# Shaping a nanobody against the acetylase RimI

The target is the bacterial ribosomal protein S18 acetylase RimI: MTAIQLAQPRDAEAIAAFANGSFTHTFGHIYDPADLSTFLAGWNPPERVRAQIASDDHDVALVRNEAGAILGYIKMGPVDFELPAEQPTDNAVELHQLYVAEAAKGTGVAVALMEWGIAWARERASILYLTVFTENDRAQAFYRRYGFYDVGRNEFRVGNHIDEDRFFRLDL

The starting binder is a nanobody (VHH): QLQLVESGGGLVQAGGSLRLSCTASGSTGSMGWFRQGPGKEREFVAVIRRNGGRAYYVDSVKGRFTISRDNAKNTLYLQMNSLKSEDTAVYYCAAMGLGSDYFDYWGKGTRVTVSS

Predicted complex (target, then binder):
Amino acid sequence: MTAIQLAQPRDAEAIAAFANGSFTHTFGHIYDPADLSTFLAGWNPPERVRAQIASDDHDVALVRNEAGAILGYIKMGPVDFELPAEQPTDNAVELHQLYVAEAAKGTGVAVALMEWGIAWARERASILYLTVFTENDRAQAFYRRYGFYDVGRNEFRVGNHIDEDRFFRLDL
Amino acid sequence: QLQLVESGGGLVQAGGSLRLSCTASGSTGSMGWFRQGPGKEREFVAVIRRNGGRAYYVDSVKGRFTISRDNAKNTLYLQMNSLKSEDTAVYYCAAMGLGSDYFDYWGKGTRVTVSS
Repeated sequence: MTAIQLAQPRDAEAIAAFANGSFTHTFGHIYDPADLSTFLAGWNPPERVRAQIASDDHDVALVRNEAGAILGYIKMGPVDFELPAEQPTDNAVELHQLYVAEAAKGTGVAVALMEWGIAWARERASILYLTVFTENDRAQAFYRRYGFYDVGRNEFRVGNHIDEDRFFRLDL
Repeated sequence: QLQLVESGGGLVQAGGSLRLSCTASGSTGSMGWFRQGPGKEREFVAVIRRNGGRAYYVDSVKGRFTISRDNAKNTLYLQMNSLKSEDTAVYYCAAMGLGSDYFDYWGKGTRVTVSS
């Protein structure tokens, strides 16, 4: 069984570095290097991550290997994006980030974090939202297995580059 | 605007104790203590959530410092025991607004000096 731990404020730097490394590994070739650098500097600065760990409305959880290295993490919190007008925001929460190290893919880490996140959401809301890149078929398939479904288009900006994401919804 | 006022700082001998207080002018989300020693960057010390009372500490103070809050009085406390010279710093109270995930509000600080 994969052991999940709540993040501590002292983990903020490691989580920020893991998040930036994971994004760069997966998407870094798509973007101009200057745009990517600017985006990453503002995306998960350690002080922001530390504050979110301390926030009443967020929880961050992670999985480590025996050496203490992060294999993956999940950040849960309130809905922080602009949904289509017909989508309810009352009694809803958001999966903000779910990242798993390449070496840990297919080992059950993503499943464990996702199940933890769904349990977290059930205690707090009746709807769970997330966004997923339109071209990320693997992630979309993963989320659909849990019952998520597409409810509309979202724009994701990295500098001057605009990507299309999809809003996914899970009824809890 | 939410205001934070610290008190309780002072001079204490190593091994001694102090209790810091911080009164907020209204309701807050999470509240915490940060400190800045001479010539050093400000560092996280402790934080406590409004709901459920979950608290976090930097490793160097764990077991010696206790953070607590009284939501009815809008007051945050830091009980500092077994003080060391390395705890010498200006201690700042910080708070999030309700529903916030960001420390938007800061006090002016209270000085703690630990003498050997």

The site centres on the target's helix from E47 to A54, the loop S55 to D57 and the strand residues H58 and D59, with L6 and Q8 to R10 alongside. It offers small nonpolar surfaces at P9, A51 and A54, positive charges including R10 and R48, and an acidic stretch at D56, D57 and D59.

All structures and binding outcomes here are computed rather than measured. Residues are numbered sequentially along each chain, without an antibody numbering scheme. Each variant is made from the parent sequence, the best design up to that point.

## 1. Position 96

What happens when the binder changes from M to G at position 96?

Result: The variant scores far below the parent sequence. Binder M96 rests against target A51, A54 and S55, and with glycine no reliable pose emerges. Removing the side chain probably leaves a gap over these small residues and may also loosen the binder's loop.

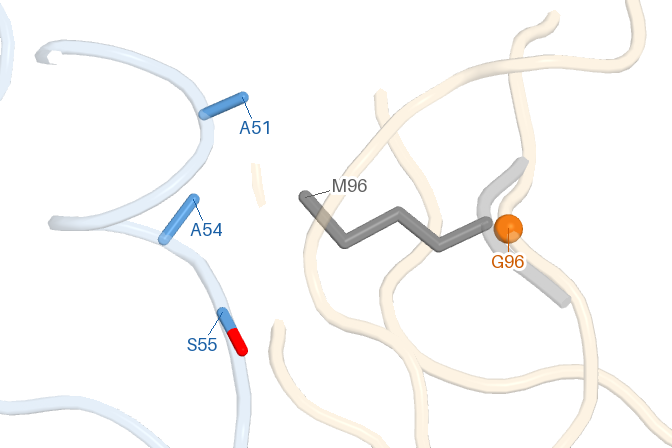
M to G at position 96, laid onto the parent's pose, with the old side chain gray, the new residue orange and target A51, A54 and S55 blue. Each close-up shows one of several predicted models, with close polar atoms joined by dashes; the discussion ignores those that don't recur across predictions.

## 2. Position 49

How does a charge reversal, R to E at position 49, fare?

Result: Predicted binding is about unchanged, and the parent sequence stays. Binder R49 hydrogen-bonds to the backbone of target I53, A54, S55 and H58 and forms a salt bridge with target D59. Glutamate makes no lasting contact, and the binder sits differently. The tie therefore compares different poses and does not show that arginine is dispensable in the original one.

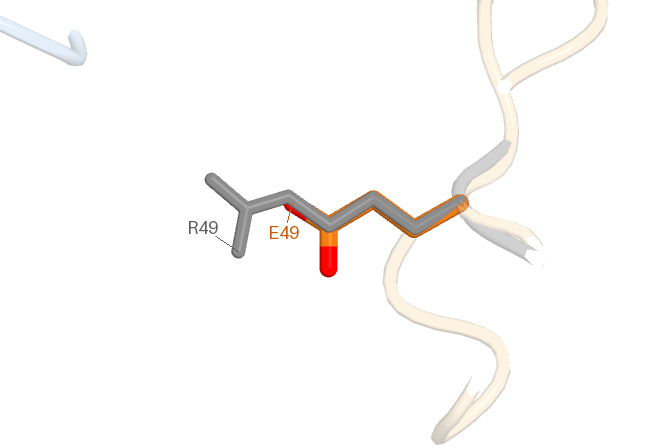
R to E at position 49, with the old binder laid onto the new pose.

## 3. Position 99

What comes of adding a ring, G to Y at position 99?

Result: This replacement is predicted to diminish binding. Binder G99 only grazes target D57, and the tyrosine variant cannot be placed with confidence. The loop may lack room for a ring, or may need the backbone freedom of glycine.

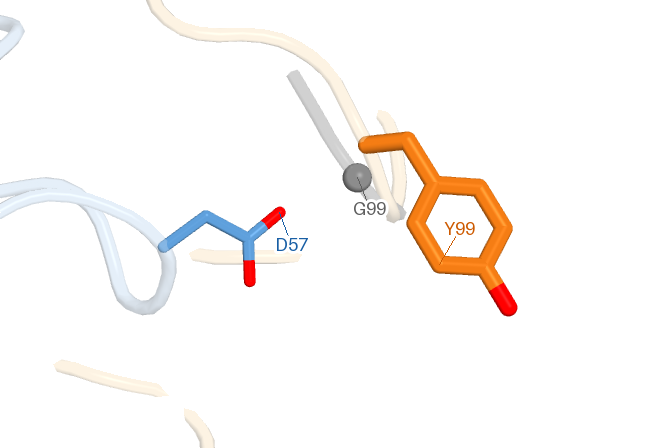
G to Y at position 99, beside target D57.

## 4. Position 54

Does R to W at position 54 make a difference?

Result: The variant scores about level with the parent sequence and is not kept. Binder R54's salt bridge to target D59 gives way to tryptophan packing against target P9 and A54. Binder Y56 gains packing with target R10 and a hydrogen bond to its backbone, while binder N51 stops packing against target D56. The gains and losses appear to cancel.

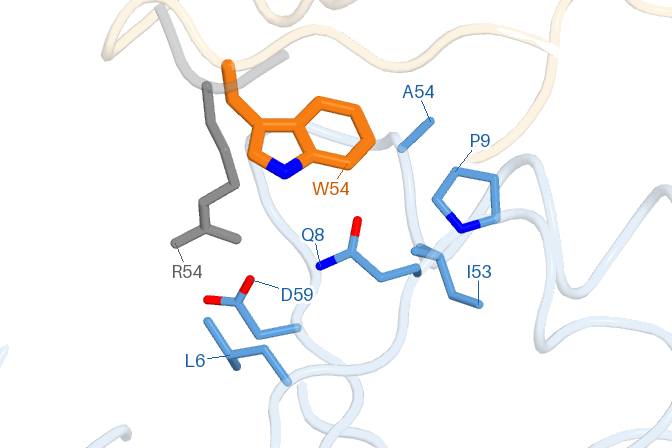
R to W at position 54, with target residues including P9, A54 and D59.

## 5. Positions 54 and 101

What if R to M at position 54 is paired with D to V at position 101?

Result: Together they are predicted to diminish binding greatly. In the parent, binder R54 pairs with target D59 and binder D101 with target R48. Neither nonpolar replacement can form a salt bridge, and no dependable pose is found. Since tryptophan is tolerated at 54, suspicion falls on 101, though this variant cannot separate the two.

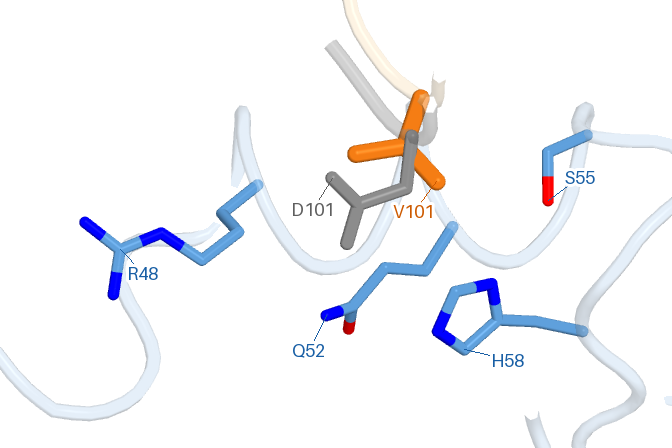
D to V at position 101, with target R48, Q52, S55 and H58.

## 6. Position 101

And D to M at position 101, on its own?

Result: It scores far below the parent sequence. Besides its salt bridge to target R48, binder D101 hydrogen-bonds to target Q52 and lies against Q52 and H58. Methionine is flexible but uncharged, and the pose becomes uncertain. This polar patch seems to call for a short, acidic partner.

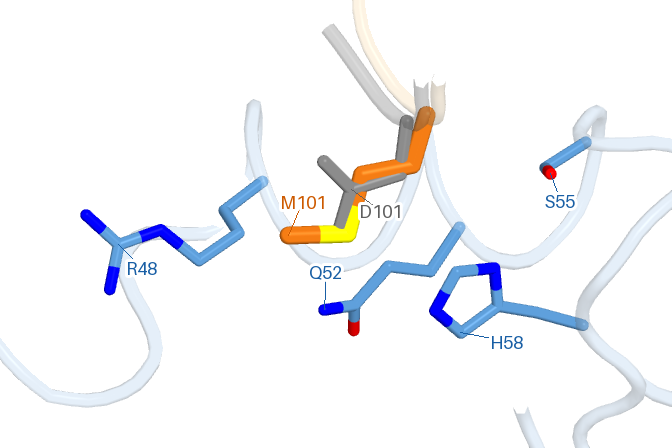
D to M at position 101, with target R48, Q52, S55 and H58.

## 7. Position 50

Where does R to I at position 50 leave the binder?

Result: The replacement is predicted to diminish binding sharply, and no convincing pose remains. Binder R50 hydrogen-bonds to target D56 through its own backbone, which isoleucine could also do, so that contact does not explain the drop. Arginine's attraction to the target's acidic loop may matter.

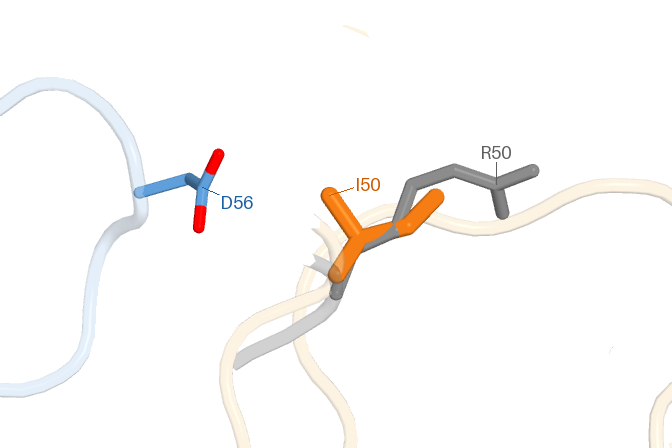
R to I at binder position 50, beside target D56.

## 8. Positions 56 and 102

What follows from Y to S at position 56 with Y to R at position 102?

Result: The pair scores far below the parent sequence, with no reliable placement on the target. Binder Y56 lies against target Q8 and P9, and binder Y102 against target R48. Serine would cover less surface, and arginine could repel R48. Either or both may be responsible.

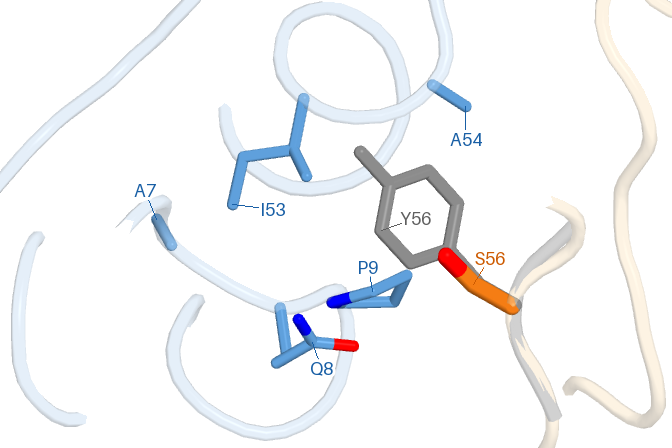
Y to S at position 56, laid onto the parent's pose, with target residues including Q8 and P9.

## 9. Positions 49 and 100

How do R to F at position 49 and S to G at position 100 fare together?

Result: They are predicted to diminish binding greatly, leaving the pose unresolved. Phenylalanine cannot reproduce binder R49's hydrogen bonds or its salt bridge to target D59, whereas binder S100 only brushes target S55. The contacts point toward position 49, but neither replacement is isolated here.

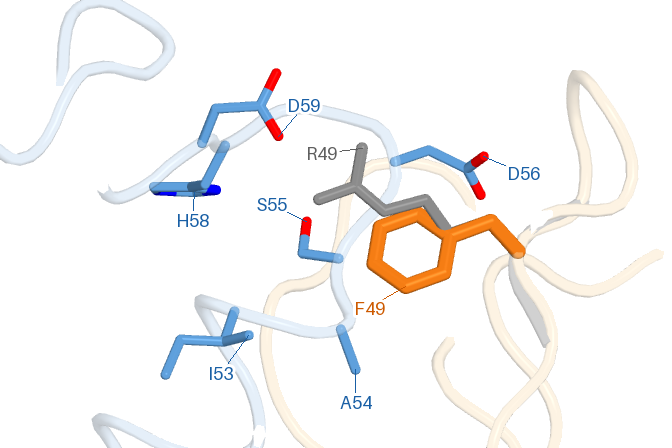
R to F at position 49, laid onto the parent's pose, with target I53 to D56, H58 and D59.

## 10. Position 101

What does an aromatic replacement, D to F at position 101, do?

Result: This variant scores far below the parent sequence and has no trustworthy pose. A ring can stack against arginine or histidine, but it cannot replace aspartate's salt bridge to target R48 or hydrogen bond to target Q52. Branched, flexible and aromatic side chains have now all accompanied large losses here, suggesting that the missing carboxylate is the common cause.

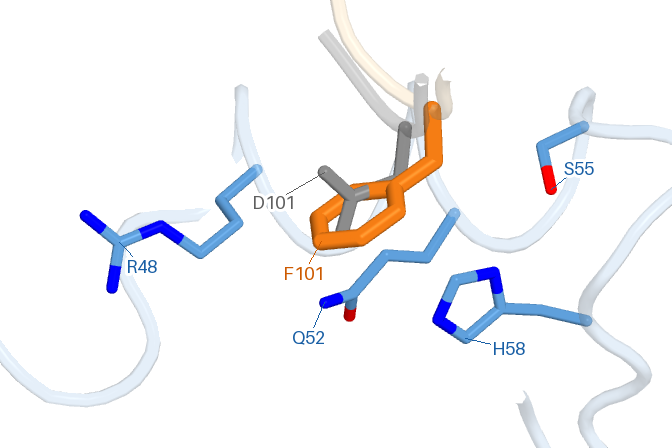
D to F at position 101, with target R48, Q52, S55 and H58.

## 11. Positions 30 and 102

What about S to I at position 30 alongside Y to E at position 102?

Result: The combination is predicted to diminish binding severely. Binder S30 hydrogen-bonds to the backbone of target A54, which an isoleucine side chain cannot do. Glutamate might pair with target R48, but it gives up binder Y102's ring packing there. With two replacements and no dependable pose, the cause stays open.

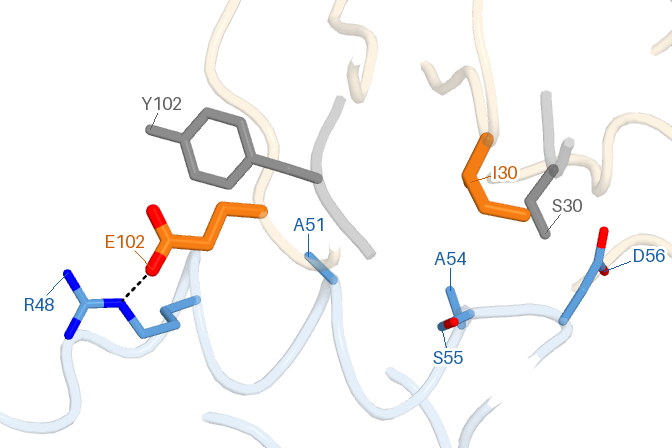
S to I at position 30 and Y to E at position 102, with target residues including R48 and A54.

## 12. Position 50

How does R to Y at position 50 compare with the parent sequence?

Result: It scores far below, and its placement is uncertain. Again, binder R50's backbone bond to target D56 offers no direct explanation. Tyrosine and isoleucine differ in shape but both lack positive charge, which fits an attraction between arginine and target D56 and D57.

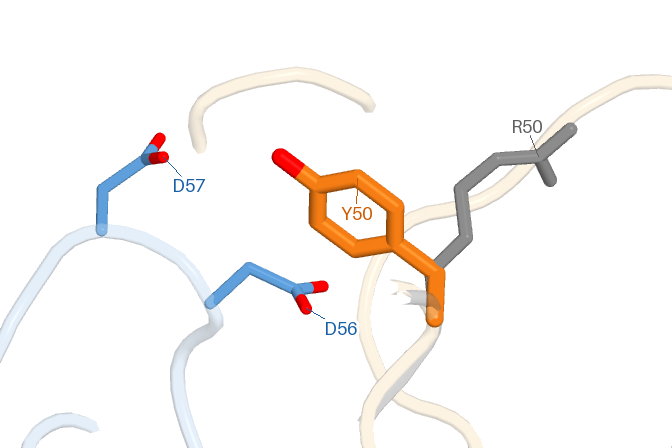
R to Y at binder position 50, laid onto the parent's pose, with target D56 and D57.

## 13. Position 52

What is the effect of G to N at position 52?

Result: The replacement is predicted to boost binding, and this variant becomes the parent sequence. Neither residue at binder position 52 touches the target consistently. Next door, binder N51 gains a hydrogen bond to the backbone of target D56, while binder R49 stops packing against D56. The benefit may be indirect, through a shift in the loop's shape.

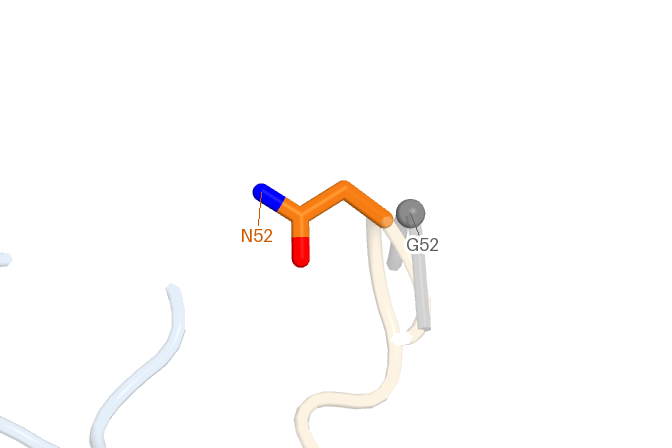
G to N at position 52, with no target residue near enough to be drawn.

## 14. Positions 47 and 97

What happens with V to L at position 47 and G to A at position 97?

Result: The variant scores above the parent sequence, and both replacements are carried forward. Binder V47 touches target A54, and the longer leucine reaches target P9 as well. Binder R49 and Y56 now pack against A54 while binder M96 loses that contact, and Y56 gains a hydrogen bond to the backbone of target I53.

Fuller coverage of this nonpolar patch is a plausible reason. Binder position 97 makes no lasting contact before or after, but alanine could stiffen its loop, so neither replacement can take sole credit.

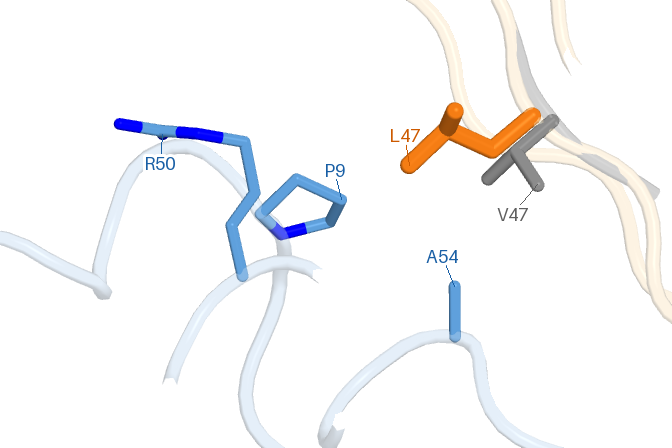
V to L at position 47, with target P9, R50 and A54.

## 15. Position 100

What does S to G at position 100 do by itself?

Result: It is predicted to boost binding and joins the parent sequence. Before the change, binder S100 makes a backbone hydrogen bond to target S55, which glycine merely skims, so the contacts do not explain the gain. Glycine may let the loop bend with less strain. This also points to phenylalanine at 49 as the likelier problem in variant 9, although the parent differs.

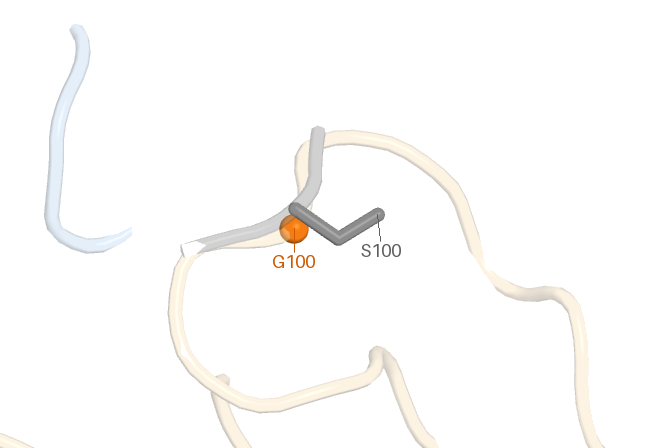
S to G at position 100, with no target residue near enough to be drawn.

## 16. Position 100

And what of G to V at position 100?

Result: Valine scores below the parent sequence, so glycine stays. Both make only glancing contact with target S55, leaving the difference unexplained by contacts. Glycine's advantage over both serine and branched valine fits a loop that needs backbone freedom here.

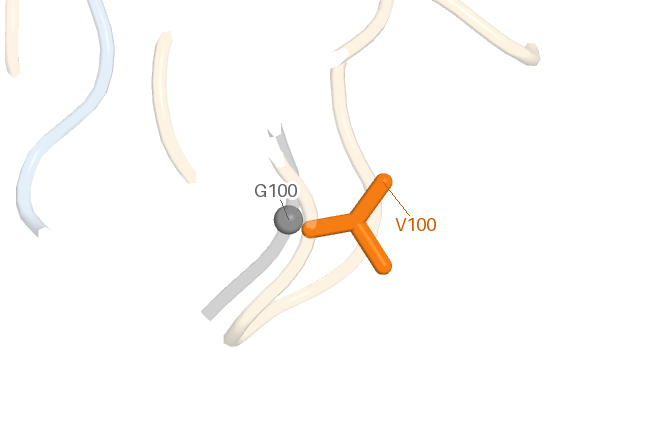
G to V at position 100, with no target residue in drawing range.

## What the predictions favor

The best design is variant 15, which scores far above the start and has a confidently predicted interface. It carries V to L at position 47, G to N at position 52, G to A at position 97 and S to G at position 100.

Its sequence is: QLQLVESGGGLVQAGGSLRLSCTASGSTGSMGWFRQGPGKEREFVALIRRNNGRAYYVDSVKGRFTISRDNAKNTLYLQMNSLKSEDTAVYYCAAMALGGDYFDYWGKGTRVTVSS

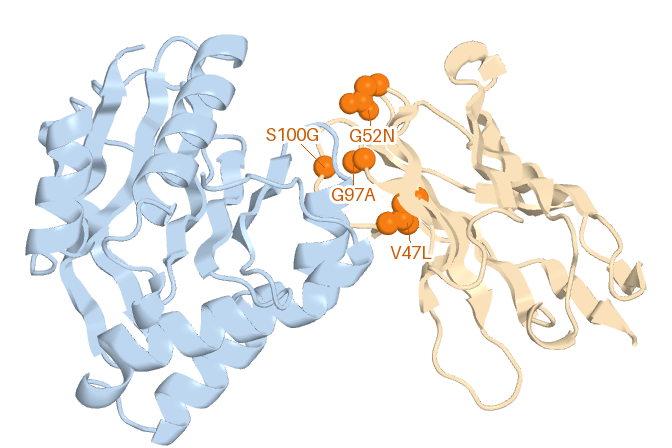
The whole final complex, with the target pale blue, the binder pale orange and side chains that differ from the start as orange spheres.

The predictions favor nonpolar coverage of target P9, A51 and A54, supplied by binder F44, L47, Y56, M96 and F103. Around that patch they favor matched charges, most clearly aspartate at binder position 101 facing target R48 and Q52, with binder Y102 lying against R48. Binder D59 also pairs with target R10, though binder K62 puts a like charge nearby, and neither position is tested.

Where the target's helix runs into its acidic loop, the modelled interface uses hydrogen bonds from binder S30, R49, R50 and N51. Arginine is preferred at 50, and arginine at 49 pairs with target D59 in this pose, although glutamate scores similarly in another. At the binder's edges, the predictions favor asparagine at 52 and glycine at 99 and 100, probably for loop shape.

They argue against removing the binder's side chain at 96, placing nonpolar residues at 101, trading the charge at 50 for hydrophobic bulk, or enlarging 99 or 100. Binder S30, Y56 and Y102 also look worth keeping, though that evidence comes only from paired replacements.